# Nanobody mutations at the surface of a SnoaL-like protein

The target was a SnoaL-like domain-containing protein from Actinomycetes.

Target sequence: MTPREIFDRMCAQWLANQPTFTAELLADDVVIETPFAAPGRPTRIDGRQRVLEYTRASRAAFPVRFDDCRTIAVHDTADPDVIVVEYELAGTHTTTGLTATAPFIAVLRTRDGKLAHWREYQHTLAIAQAVGRP

Starting nanobody, numbered sequentially rather than by an antibody scheme: QVQLVESGGGLVQAGGSLRLSCTASGYTGSFDIWAWYRQAPGKERELVAAINLFGDTNYADSVKGRFTISRDNTKNTVSLQMDSLKPEDTAVYYCNAFDFGLPSGFFLDFWGQGTQVTVSS

This is the structural model for those sequences.
Amino acid sequence: MTPREIFDRMCAQWLANQPTFTAELLADDVVIETPFAAPGRPTRIDGRQRVLEYTRASRAAFPVRFDDCRTIAVHDTADPDVIVVEYELAGTHTTTGLTATAPFIAVLRTRDGKLAHWREYQHTLAIAQAVGRP
Amino acid sequence: QVQLVESGGGLVQAGGSLRLSCTASGYTGSFDIWAWYRQAPGKERELVAAINLFGDTNYADSVKGRFTISRDNTKNTVSLQMDSLKPEDTAVYYCNAFDFGLPSGFFLDFWGQGTQVTVSS
């Protein structure tokens, strides 16, 4: 699978309200990074099994039904195995019924048609812009 | 550490008003959704009101037209204006803050310790 095809599969998982990753997408030694993770949360998870366990538990506990995955931009790089994606997720918060929307940037690397590295950034500027609105 | 601190609870006569406030400390971003829940003795916790970043609101049917939720993102504060209070509004009121987090990993869900509201007849 190409990097773009892997990202499209991840969006399909979100819209189906399933864990982000399936086992067949992941390299044995896959790395997931979240450098802006909140204090006390992991910033790095190594290995297919640990990634699957973590994302399955997170999906099960996650109180949002995703309604939309919007690709803002996909940037090819000089390395054909690496892309940068800008995307937005929107969903319905299950206990309040209200919409939550967040933008993200991620760097995606493949190896032998499988995801080898996913580094994900939450767009914190969107939160600051919302603060400035009357 | 993120902490939510409620204030403004107390005792009030039926027909009166109270304003609850909740401020987050230890967090520099804004939350996606603020909410107020309440729990009366012998009852389950229920949603009272919620507000998202866009200003969209949802209210329990029992409080519509009497309660107003608002947020101040610059102060990381949510408020609940409670007018025309009834004895049935007597409960412990909890503020709740939710942040979308990261789709591959986690969400943030914080709760205050609660503040008592008592409405006498």
């Amino acid at each position: 699978m190409t990097p773009r095809e892997i990202f499209d599969r991840m969006c399909a998982q979100w819209l189906a309200n399933q864990p982000t990753f399936t086992a067949e997408l992941l390299a044995d030694d896959v790395v997931i990074e979240t450098p802006f993770a909140a204090p006390g949360r992991p910033t790095r998870i190594d290995g297919r099994q640990r990634v699957l366990e973590y994302t399955r538990a997170s999906r099960a506990a996650f109180p949002v039904r995703f309604d939309d995955c919007r690709t803002i931009a996909v940037h090819d790089t000089a390395d054909p195995d690496v892309i940068v994606v800008e995307y937005e997720l929107a969903g319905t918060h299950t206990t309040t019924g209200l919409t939550a929307t967040a933008p993200f940037i991620a760097v995606l690397r493949t190896r032998d048609g499988k995801l080898a590295h996913w580094r994900e950034y939450q767009h914190t500027l969107a939160i600051a812009q919302a603060v400035g609105r009357p | 550490q993120v902490q939510l601190v409620e204030s403004g609870g107390g005792l009030v006569q039926a027909g009166g008003s109270l304003r609850l406030s909740c401020t987050a400390s230890g967090y520099t971003g804004s939350f996606d959704i603020w909410a107020w829940y309440r729990q009366a003795p012998g009852k389950e916790r229920e949603l009272v009101a919620a507000i998202n970043l866009f200003g969209d609101t949802n209210y329990a049917d029992s409080v519509k037209g009497r309660f107003t939720i608002s947020r101040d993102n610059t102060k990381n504060t949510v408020s609940l204006q409670m007018d025309s209070l009834k004895p049935e509004d007597t409960a412990v009121y909890y503020c709740n803050a939710f942040d979308f987090g990261l789709p591959s990993g986690f969400f943030l869900d914080f709760w205050g310790q609660g503040t008592q509201v008592t409405v006498s007849s």

Every structure and every effect on binding described here came from computation, not from experiment.

## The CDR2 and CDR3 surfaces

The first design, with the starting nanobody as template, combined Ser30→Ile and Phe106→Leu. Ser30 in CDR1 had no lasting target contact, while Phe106 in CDR3 rested on target Ala37 and Arg41. The pair was predicted to destabilize the complex. Ile30 remained unengaged, Leu106 moved to target Thr34 and Tyr54, and binder Ser104 lost its hydrogen bond to target Glu120. These changes did not single out a cause.

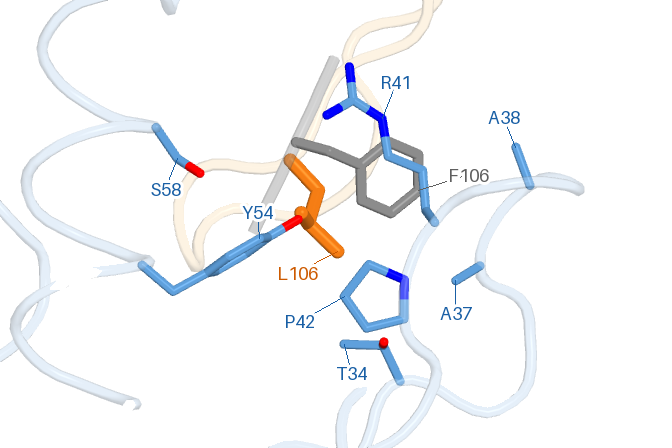
Phe106→Leu near target Thr34, Ala37, Arg41 and Tyr54, with the old side chain gray, the new one orange and target residues blue. Only one of the repeated predictions is pictured each time, with dashes for its possible hydrogen bonds; the description keeps to bonds found in a majority of the models.

Ile51→Phe and Asp56→Lys altered two CDR2 residues that only grazed target Leu98. Together they were predicted to make the complex less stable. Neither replacement gained a real contact, and binder Phe100 lost target Phe62. The added bulk or reversed charge may have acted indirectly.

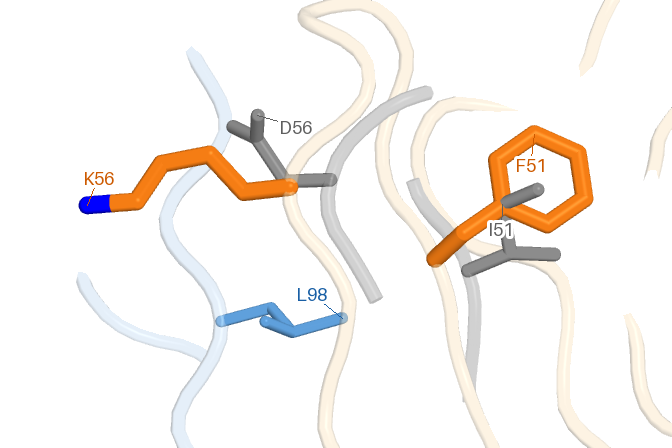
Ile51→Phe and Asp56→Lys beside target Leu98.

Phe100→His, Gly105→Arg and Phe107→Tyr all fell in CDR3. Phe100 had occupied a largely hydrophobic pocket of target Phe62, Phe66, Leu89, Ala100, Thr101 and Ala102. The Gly105 backbone had hydrogen-bonded to target Ser58, and Phe107 had covered target Ala61, Phe62 and Pro63. The prediction was a severe destabilization, with no reliable binding geometry. A polar histidine plausibly suited the pocket poorly, although the bulky arginine could also have contributed.

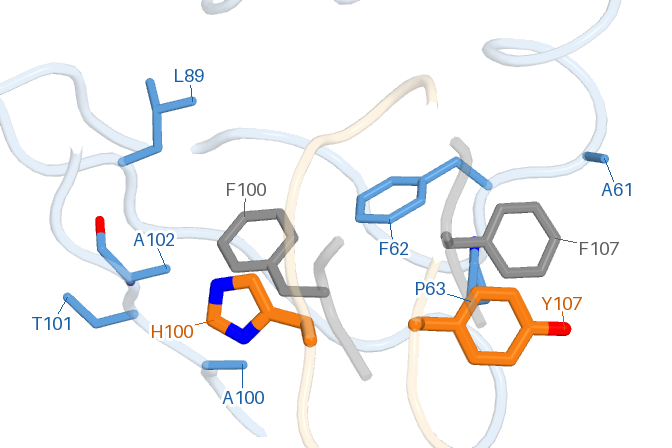
Phe100→His and Phe107→Tyr with target Phe62, Pro63, Leu89 and Ala102.

The next design carried Ser30→Val, Asn52→Leu and Phe98→Tyr. Ser30 was unengaged, but Asn52 in CDR2 touched target Leu98 and hydrogen-bonded to the target Thr99 backbone. Phe98 in CDR3 lay against target Pro63, Val64 and His93. These mutations were predicted to destabilize the complex greatly, and its arrangement became uncertain. Leucine cannot make the asparagine's side-chain hydrogen bond, and the tyrosine hydroxyl may have lacked room or a partner.

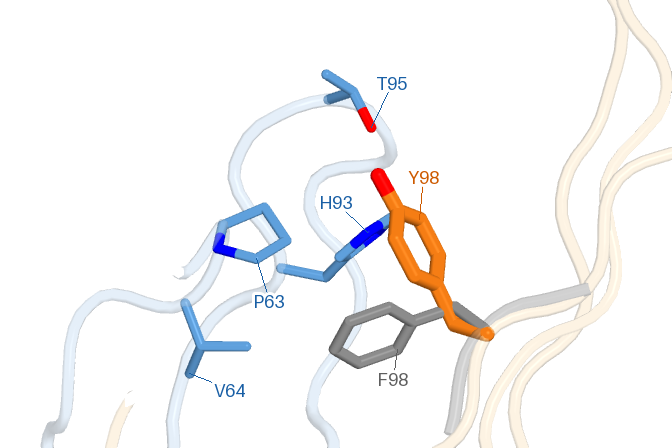
Phe98→Tyr, overlaid on the template's pose, near target Pro63, Val64 and His93.

## The CDR3 tip and the patch around target Thr96

Ala35→Asn changed a CDR1 residue at the fringe of target Thr96, and Leu102→Ser changed a CDR3 residue in contact with target Thr34, Glu120 and Gln122. A less stable complex was predicted. Asn35 stayed peripheral, and Ser102 exchanged the leucine's packing for a hydrogen bond to Glu120. Binder Ile33 also lost target Thr96, and framework Tyr37 lost its hydrogen bond to target Thr95. The new polar contact apparently did not repay these losses.

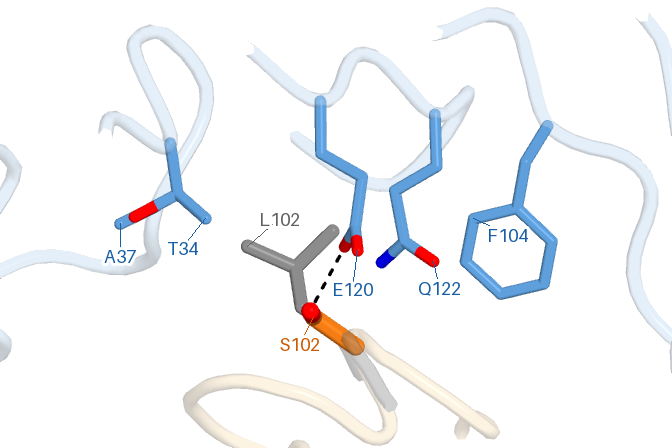
Leu102→Ser with target Thr34, Glu120 and Gln122.

Ala50→Ser was then joined to Leu102→Pro and Pro103→Val. Ala50 in CDR2 sat against target Thr96 and Leu98, and Leu102 against target Thr34, Glu120 and Gln122. Pro103 contacted target Trp14, Leu89, Phe104 and Glu120, with a backbone hydrogen bond to Thr20. The combination was predicted to be strongly destabilizing and gave no trustworthy placement. Moving the proline and introducing a β-branched valine may have distorted the loop tip.

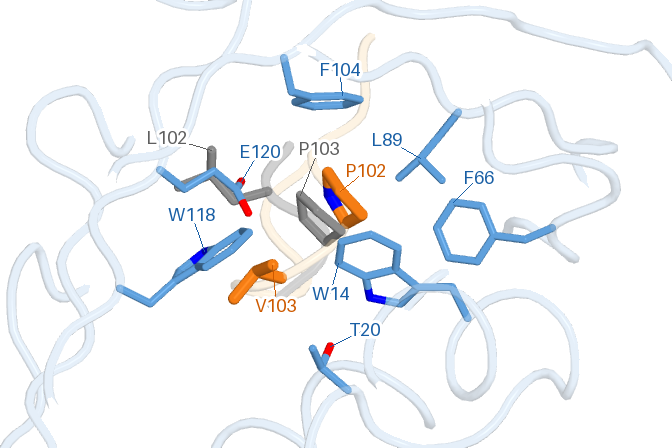
Leu102→Pro and Pro103→Val with target Trp14, Leu89, Phe104 and Glu120.

Ala50→Asp and Phe106→Tyr changed the residues lying on target Thr96 and Leu98 and on target Ala37 and Arg41, respectively. Predicted stability fell sharply, and the nanobody could not be positioned with confidence. Burying a carboxylate against Leu98 was the likelier problem, though the tyrosine was not tested separately.

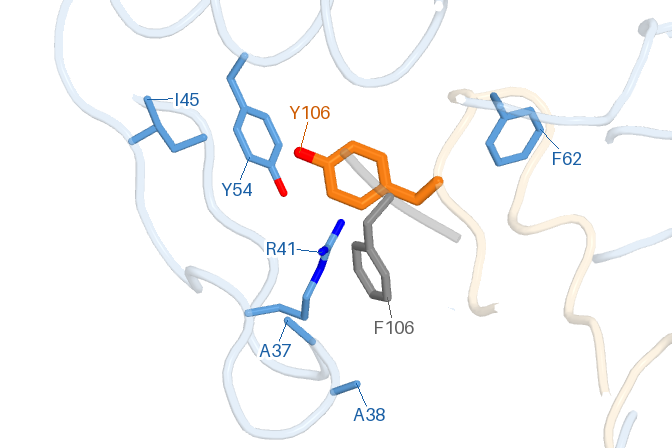
Phe106→Tyr, overlaid on the template's pose, near target Ala37, Arg41 and Tyr54.

## The CDR2 rim and the surface around target Phe62

Ile51→Leu and Leu53→Ser involved CDR2 residues with, respectively, a marginal contact to target Leu98 and no persistent contact. The predicted stability of the complex was essentially unchanged, so the template was retained. The replacements were equally uninvolved, which probably explained the tolerance.

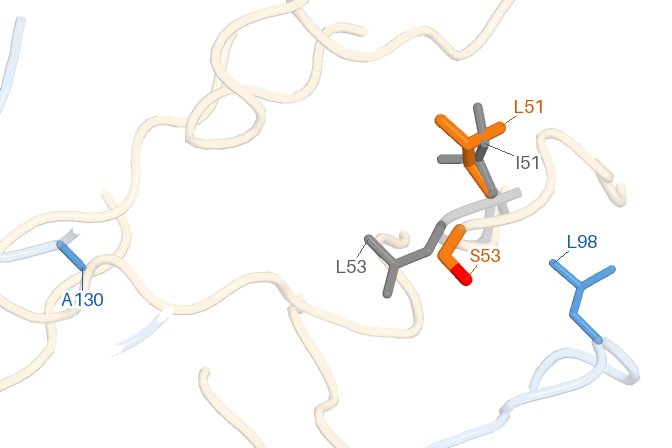
Ile51→Leu and Leu53→Ser with target Leu98 and Ala130.

Another design combined Asn58→Lys, Gly101→Val and Phe107→Tyr. Asn58 in CDR2 had touched target Leu98 and hydrogen-bonded to the target Thr96 backbone. Gly101 had only brushed target Phe104 and Gln122, while Phe107 covered target Ala61, Phe62 and Pro63. The set was predicted to destabilize the complex. Lys58 kept only Leu98, Tyr107 gave up Ala61, and Val101 met Gln122. Binder Phe100 gained target Phe104, but the hydrogen bonds of binder Tyr37 and Gly105 disappeared, as did the contact of binder Leu108 with target Ala38. The spread of losses suggested a disturbed fit.

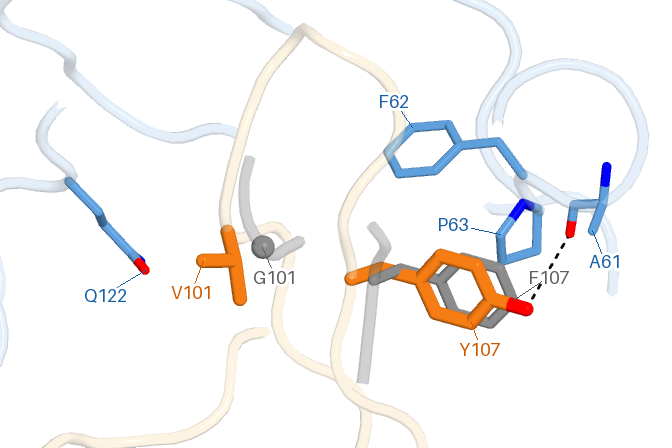
Gly101→Val and Phe107→Tyr with target Ala61, Phe62, Pro63 and Gln122.

Asn58→Lys and Phe107→Tyr were next made without the valine, again replacing the partners of target Thr96 and Leu98 and of target Ala61 through Pro63. This design was predicted to leave stability about the same and was not carried forward. Lys58 and Tyr107 made the same contacts as in the preceding design, and binder Ile33 lost target Thr96. The comparison implicated Gly101→Val in the earlier penalty, perhaps because a branched, nonpolar side chain fitted that part of the loop badly.

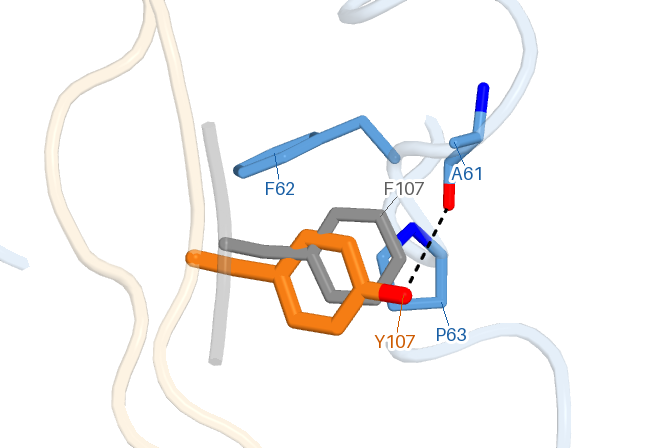
Phe107→Tyr against target Ala61, Phe62 and Pro63.

Ile51→Leu, at the edge of target Leu98, accompanied Phe100→Tyr in the hydrophobic pocket and Pro103→Leu beside target Trp14 and Phe104. A large destabilization was predicted, with no well-defined binding mode. Because Leu51 had been tolerated before, suspicion fell on a buried hydroxyl at position 100, excess bulk at position 103, or both.

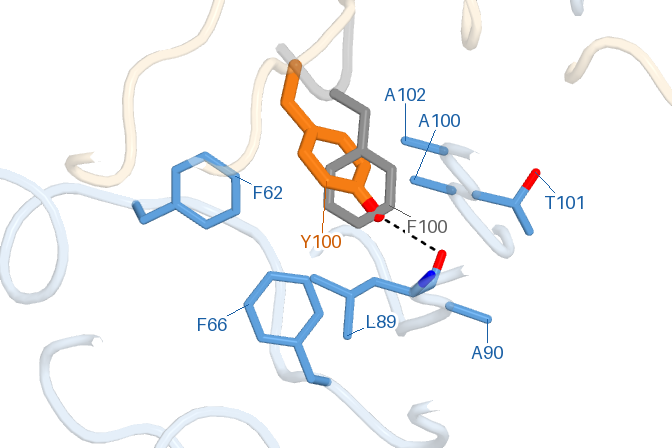
Phe100→Tyr among target Phe62, Phe66, Leu89 and Ala102.

Ala35→Asn, bordering target Thr96, was paired with Phe100→Ser in the pocket lined by target Phe62 and Phe66. The pair was predicted to destabilize the complex severely, leaving its geometry unresolved. An earlier design containing Asn35 had still docked, so emptying the pocket was the more probable cause.

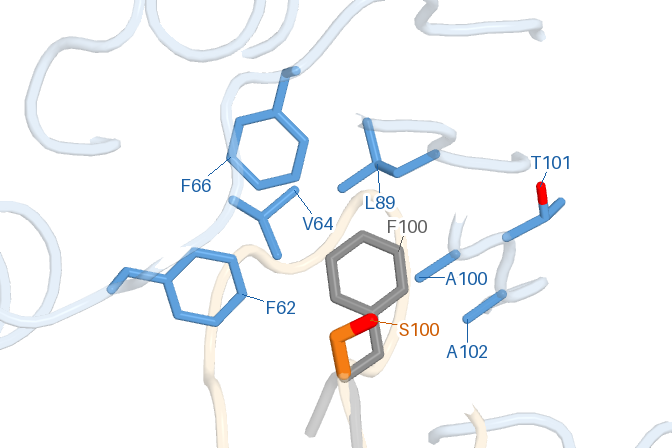
Phe100→Ser, overlaid on the template's pose, with target Phe62, Phe66 and Leu89.

## CDR1 and the CDR3 segment facing target Arg41 and Glu120

Leu53→Val, Ser104→Leu and Phe106→Asn replaced an unengaged residue, a hydrogen-bond partner of target Glu120, and the ring on target Ala37 and Arg41. No appreciable change in stability was predicted, and the template stayed. Val53 remained free, Leu104 reached target Thr34, and Asn106 hydrogen-bonded to Arg41. Binder Asp32 gained target Ala100, while binder Leu102 lost target Thr34 and Glu120 and binder Pro103 lost its backbone hydrogen bond. Gains and losses seemed to balance, and a ring at position 106 appeared dispensable.

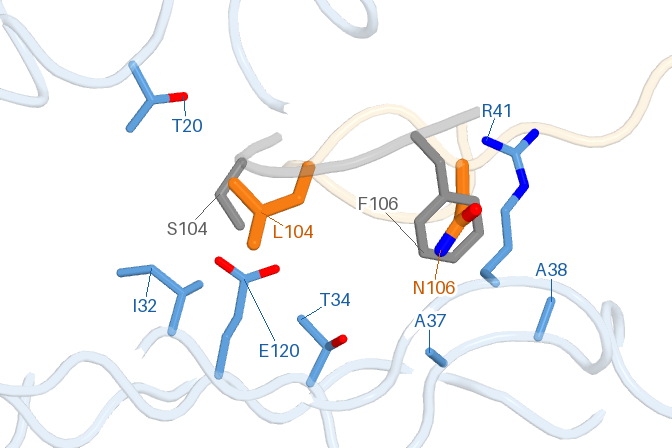
Ser104→Leu and Phe106→Asn with target Thr34, Arg41 and Glu120.

Asp32→Met changed a CDR1 residue that skimmed target Ala100 and Thr101. With it came Pro103→Ser, at the position touching target Trp14, Thr20, Leu89, Phe104 and Glu120. The design was predicted to stabilize the complex greatly and became the template. Met32 packed against Ala100 and Thr101. Ser103 contacted Trp14, Tyr87 and Phe104, hydrogen-bonding to Trp14 and Glu120 through its backbone and to Tyr87 and Glu120 through its side chain. Binder Val2 and Phe100 gained target Ala130 and Phe104, respectively, although binder Ser104 and Gly105 lost their hydrogen bonds and binder Ile33 left target Leu98. Methionine probably suited the uncharged strand better than aspartate, and serine offered an NH and a hydroxyl that proline lacks. Their contributions were not separated.

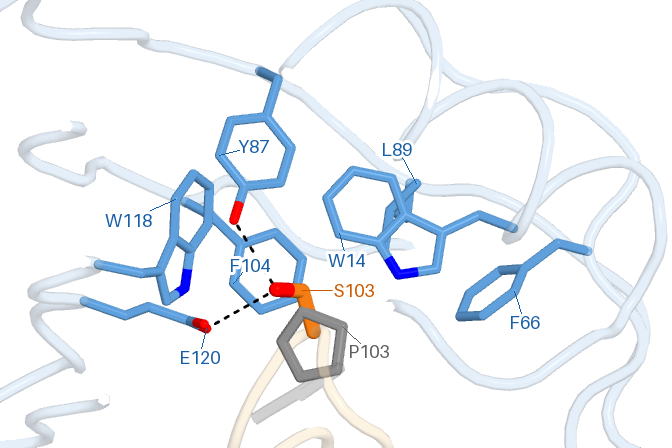
Pro103→Ser with target Trp14, Tyr87, Phe104 and Glu120.

On this template, Phe106→Trp and Phe107→Tyr enlarged the rings lying on target Arg41 and on target Ala61, Phe62 and Pro63. The complex was predicted to be destabilized. Trp106 added Ala37 and Tyr107 relinquished Ala61, while binder Phe100 lost target Phe104 and binder Leu102 lost target Gln122. Since Tyr107 had been tolerated in an earlier pairing, the bulky tryptophan may have displaced the loop.

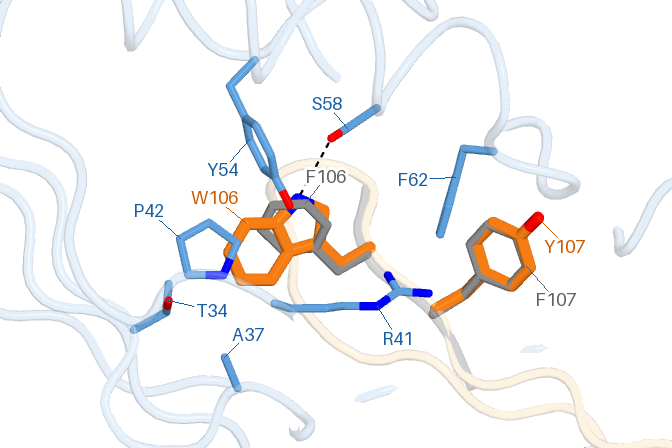
Phe106→Trp and Phe107→Tyr with target Ala37, Arg41 and Phe62.

Thr28→Asn, Gly101→Asp and Gly105→Ser came next. Thr28 in CDR1 had contacted target Gln129, Gly101 had grazed target Phe104 and Gln122, and Gly105 had grazed target Ser58 and Phe62. These mutations were predicted to stabilize the complex, and all were carried into a new template. In a shifted pose, Asp101 formed a salt bridge with target Arg41, Ser105 met target Tyr54, and Asn28 had no stable partner. Binder Ile33 regained target Leu98, and binder Leu102 gained target Phe36 and a backbone hydrogen bond to Gln122. Binder Val2, Tyr27 and Phe100 lost target Ala130, Ala126 and Val64, respectively. Charge pairing, unavailable to the earlier valine, was a plausible but unisolated source of the gain.

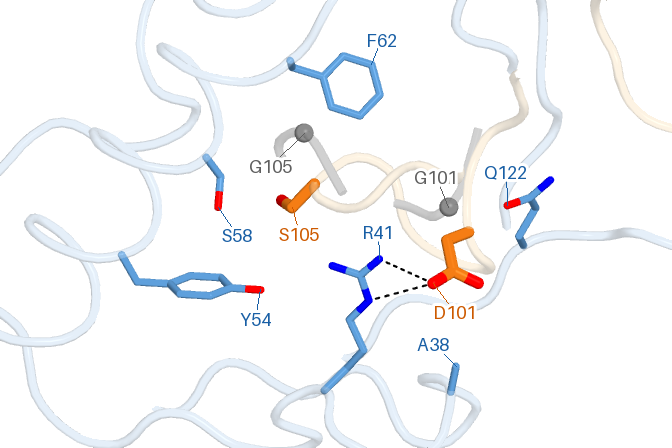
Gly101→Asp and Gly105→Ser with target Arg41, Tyr54 and Gln122.

## The target strand from Leu98 to Ala102 and its surroundings

Ile33→Leu altered the CDR1 residue on target His93, Thr96 and Leu98. It was combined with Ile51→Leu, peripheral to target Leu98, and Phe100→Tyr in the pocket. The predicted result was a marked destabilization. The pose moved, Leu33 lost Thr96, Leu51 stayed peripheral, and Tyr100 touched only target Phe62 and Val64. Binder Met32 and Phe54 left target Thr101, with Met32 also losing Ala100 and Phe54 shifting to Ala100 and Ala130. Binder Asp101 approached the like-charged target Glu120. The hydroxyl had probably kept the ring from seating, consistent with the other polar replacements at position 100.

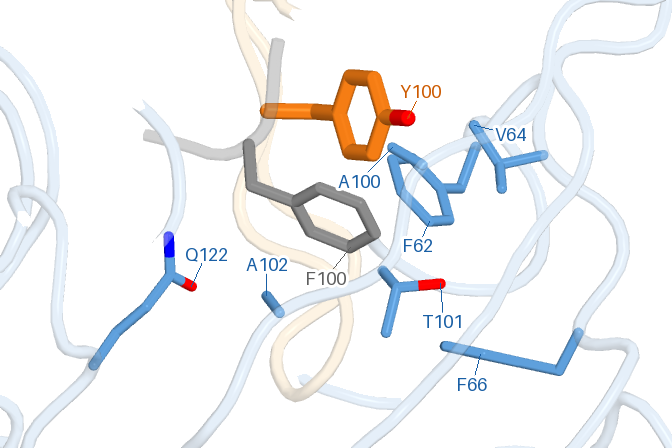
Phe100→Tyr with target Phe62, Val64, Phe66 and Ala102.

Asn52→Gln lengthened the residue that touched target Leu98 and bonded to the target Thr99 backbone. Alongside it, Thr57→Tyr changed a marginal neighbor of Leu98, and Ser105→Asp changed the residue on target Tyr54. The design was predicted to destabilize the complex substantially. In an altered pose, Gln52 kept Leu98 but bonded to the target Val131 backbone instead, and Tyr57 stayed marginal. Asp105 lay against target Ser58, Arg59 and Phe62, forming a salt bridge and a hydrogen bond with Arg59. Binder Phe100, Leu102 and Ser103 gained contacts, but binder Met32 and Phe54 lost target Thr101, and binder Ile33 lost target Thr96. The new interactions apparently came at the expense of the fit along this strand.

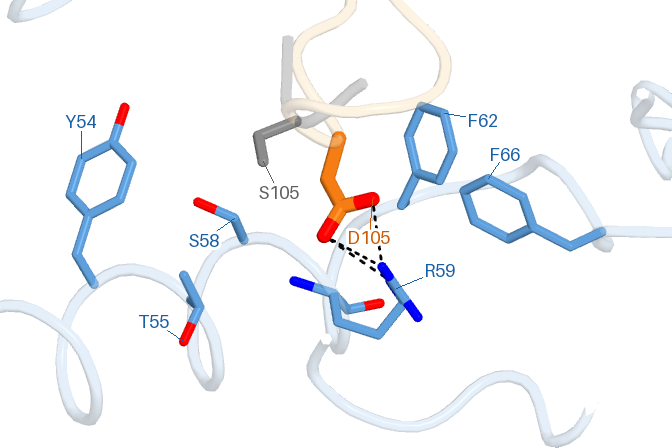
Ser105→Asp with target Tyr54, Ser58, Arg59 and Phe62.

## Features favored at the interface

The best design carried Thr28→Asn, Asp32→Met, Gly101→Asp, Pro103→Ser and Gly105→Ser. It had a confidently modelled interface and was predicted to form a much more stable complex than the starting nanobody.

Final sequence: QVQLVESGGGLVQAGGSLRLSCTASGYNGSFMIWAWYRQAPGKERELVAAINLFGDTNYADSVKGRFTISRDNTKNTVSLQMDSLKPEDTAVYYCNAFDFDLSSSFFLDFWGQGTQVTVSS

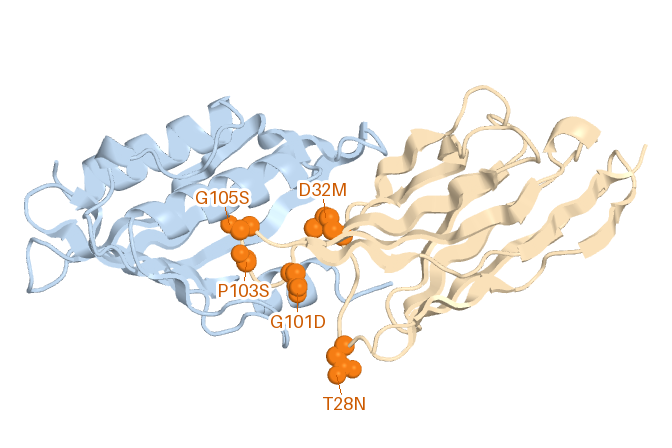
The final complex, with the target pale blue, the binder pale orange and side chains differing from the start shown as orange spheres.

The predictions favored a hydrophobic core on the binder, with Phe100 in the pocket around target Phe62, Phe66 and Phe104, flanked by aromatic rings at positions 98 and 107. Along target His93 to Thr101, they favored nonpolar Met32, Ile33, Ala50 and Phe54, with Tyr37 and Asn52 hydrogen-bonding to target Thr95 and the Thr99 backbone. At the CDR3 tip, the preferred combination was an acidic residue at 101 facing target Arg41, leucine at 102, and small polar residues at 103 to 105 near target Gln122, Glu120 and Tyr54. Binder positions 51, 53 and 58 tolerated some change.

The predictions disfavored valine at binder position 101 and designs with polar replacements at 50 or 100, altered residues at 52 or 102, or tryptophan at 106, although most of these were tested only in combination. A new salt bridge was favored only when packing along the target strand was preserved.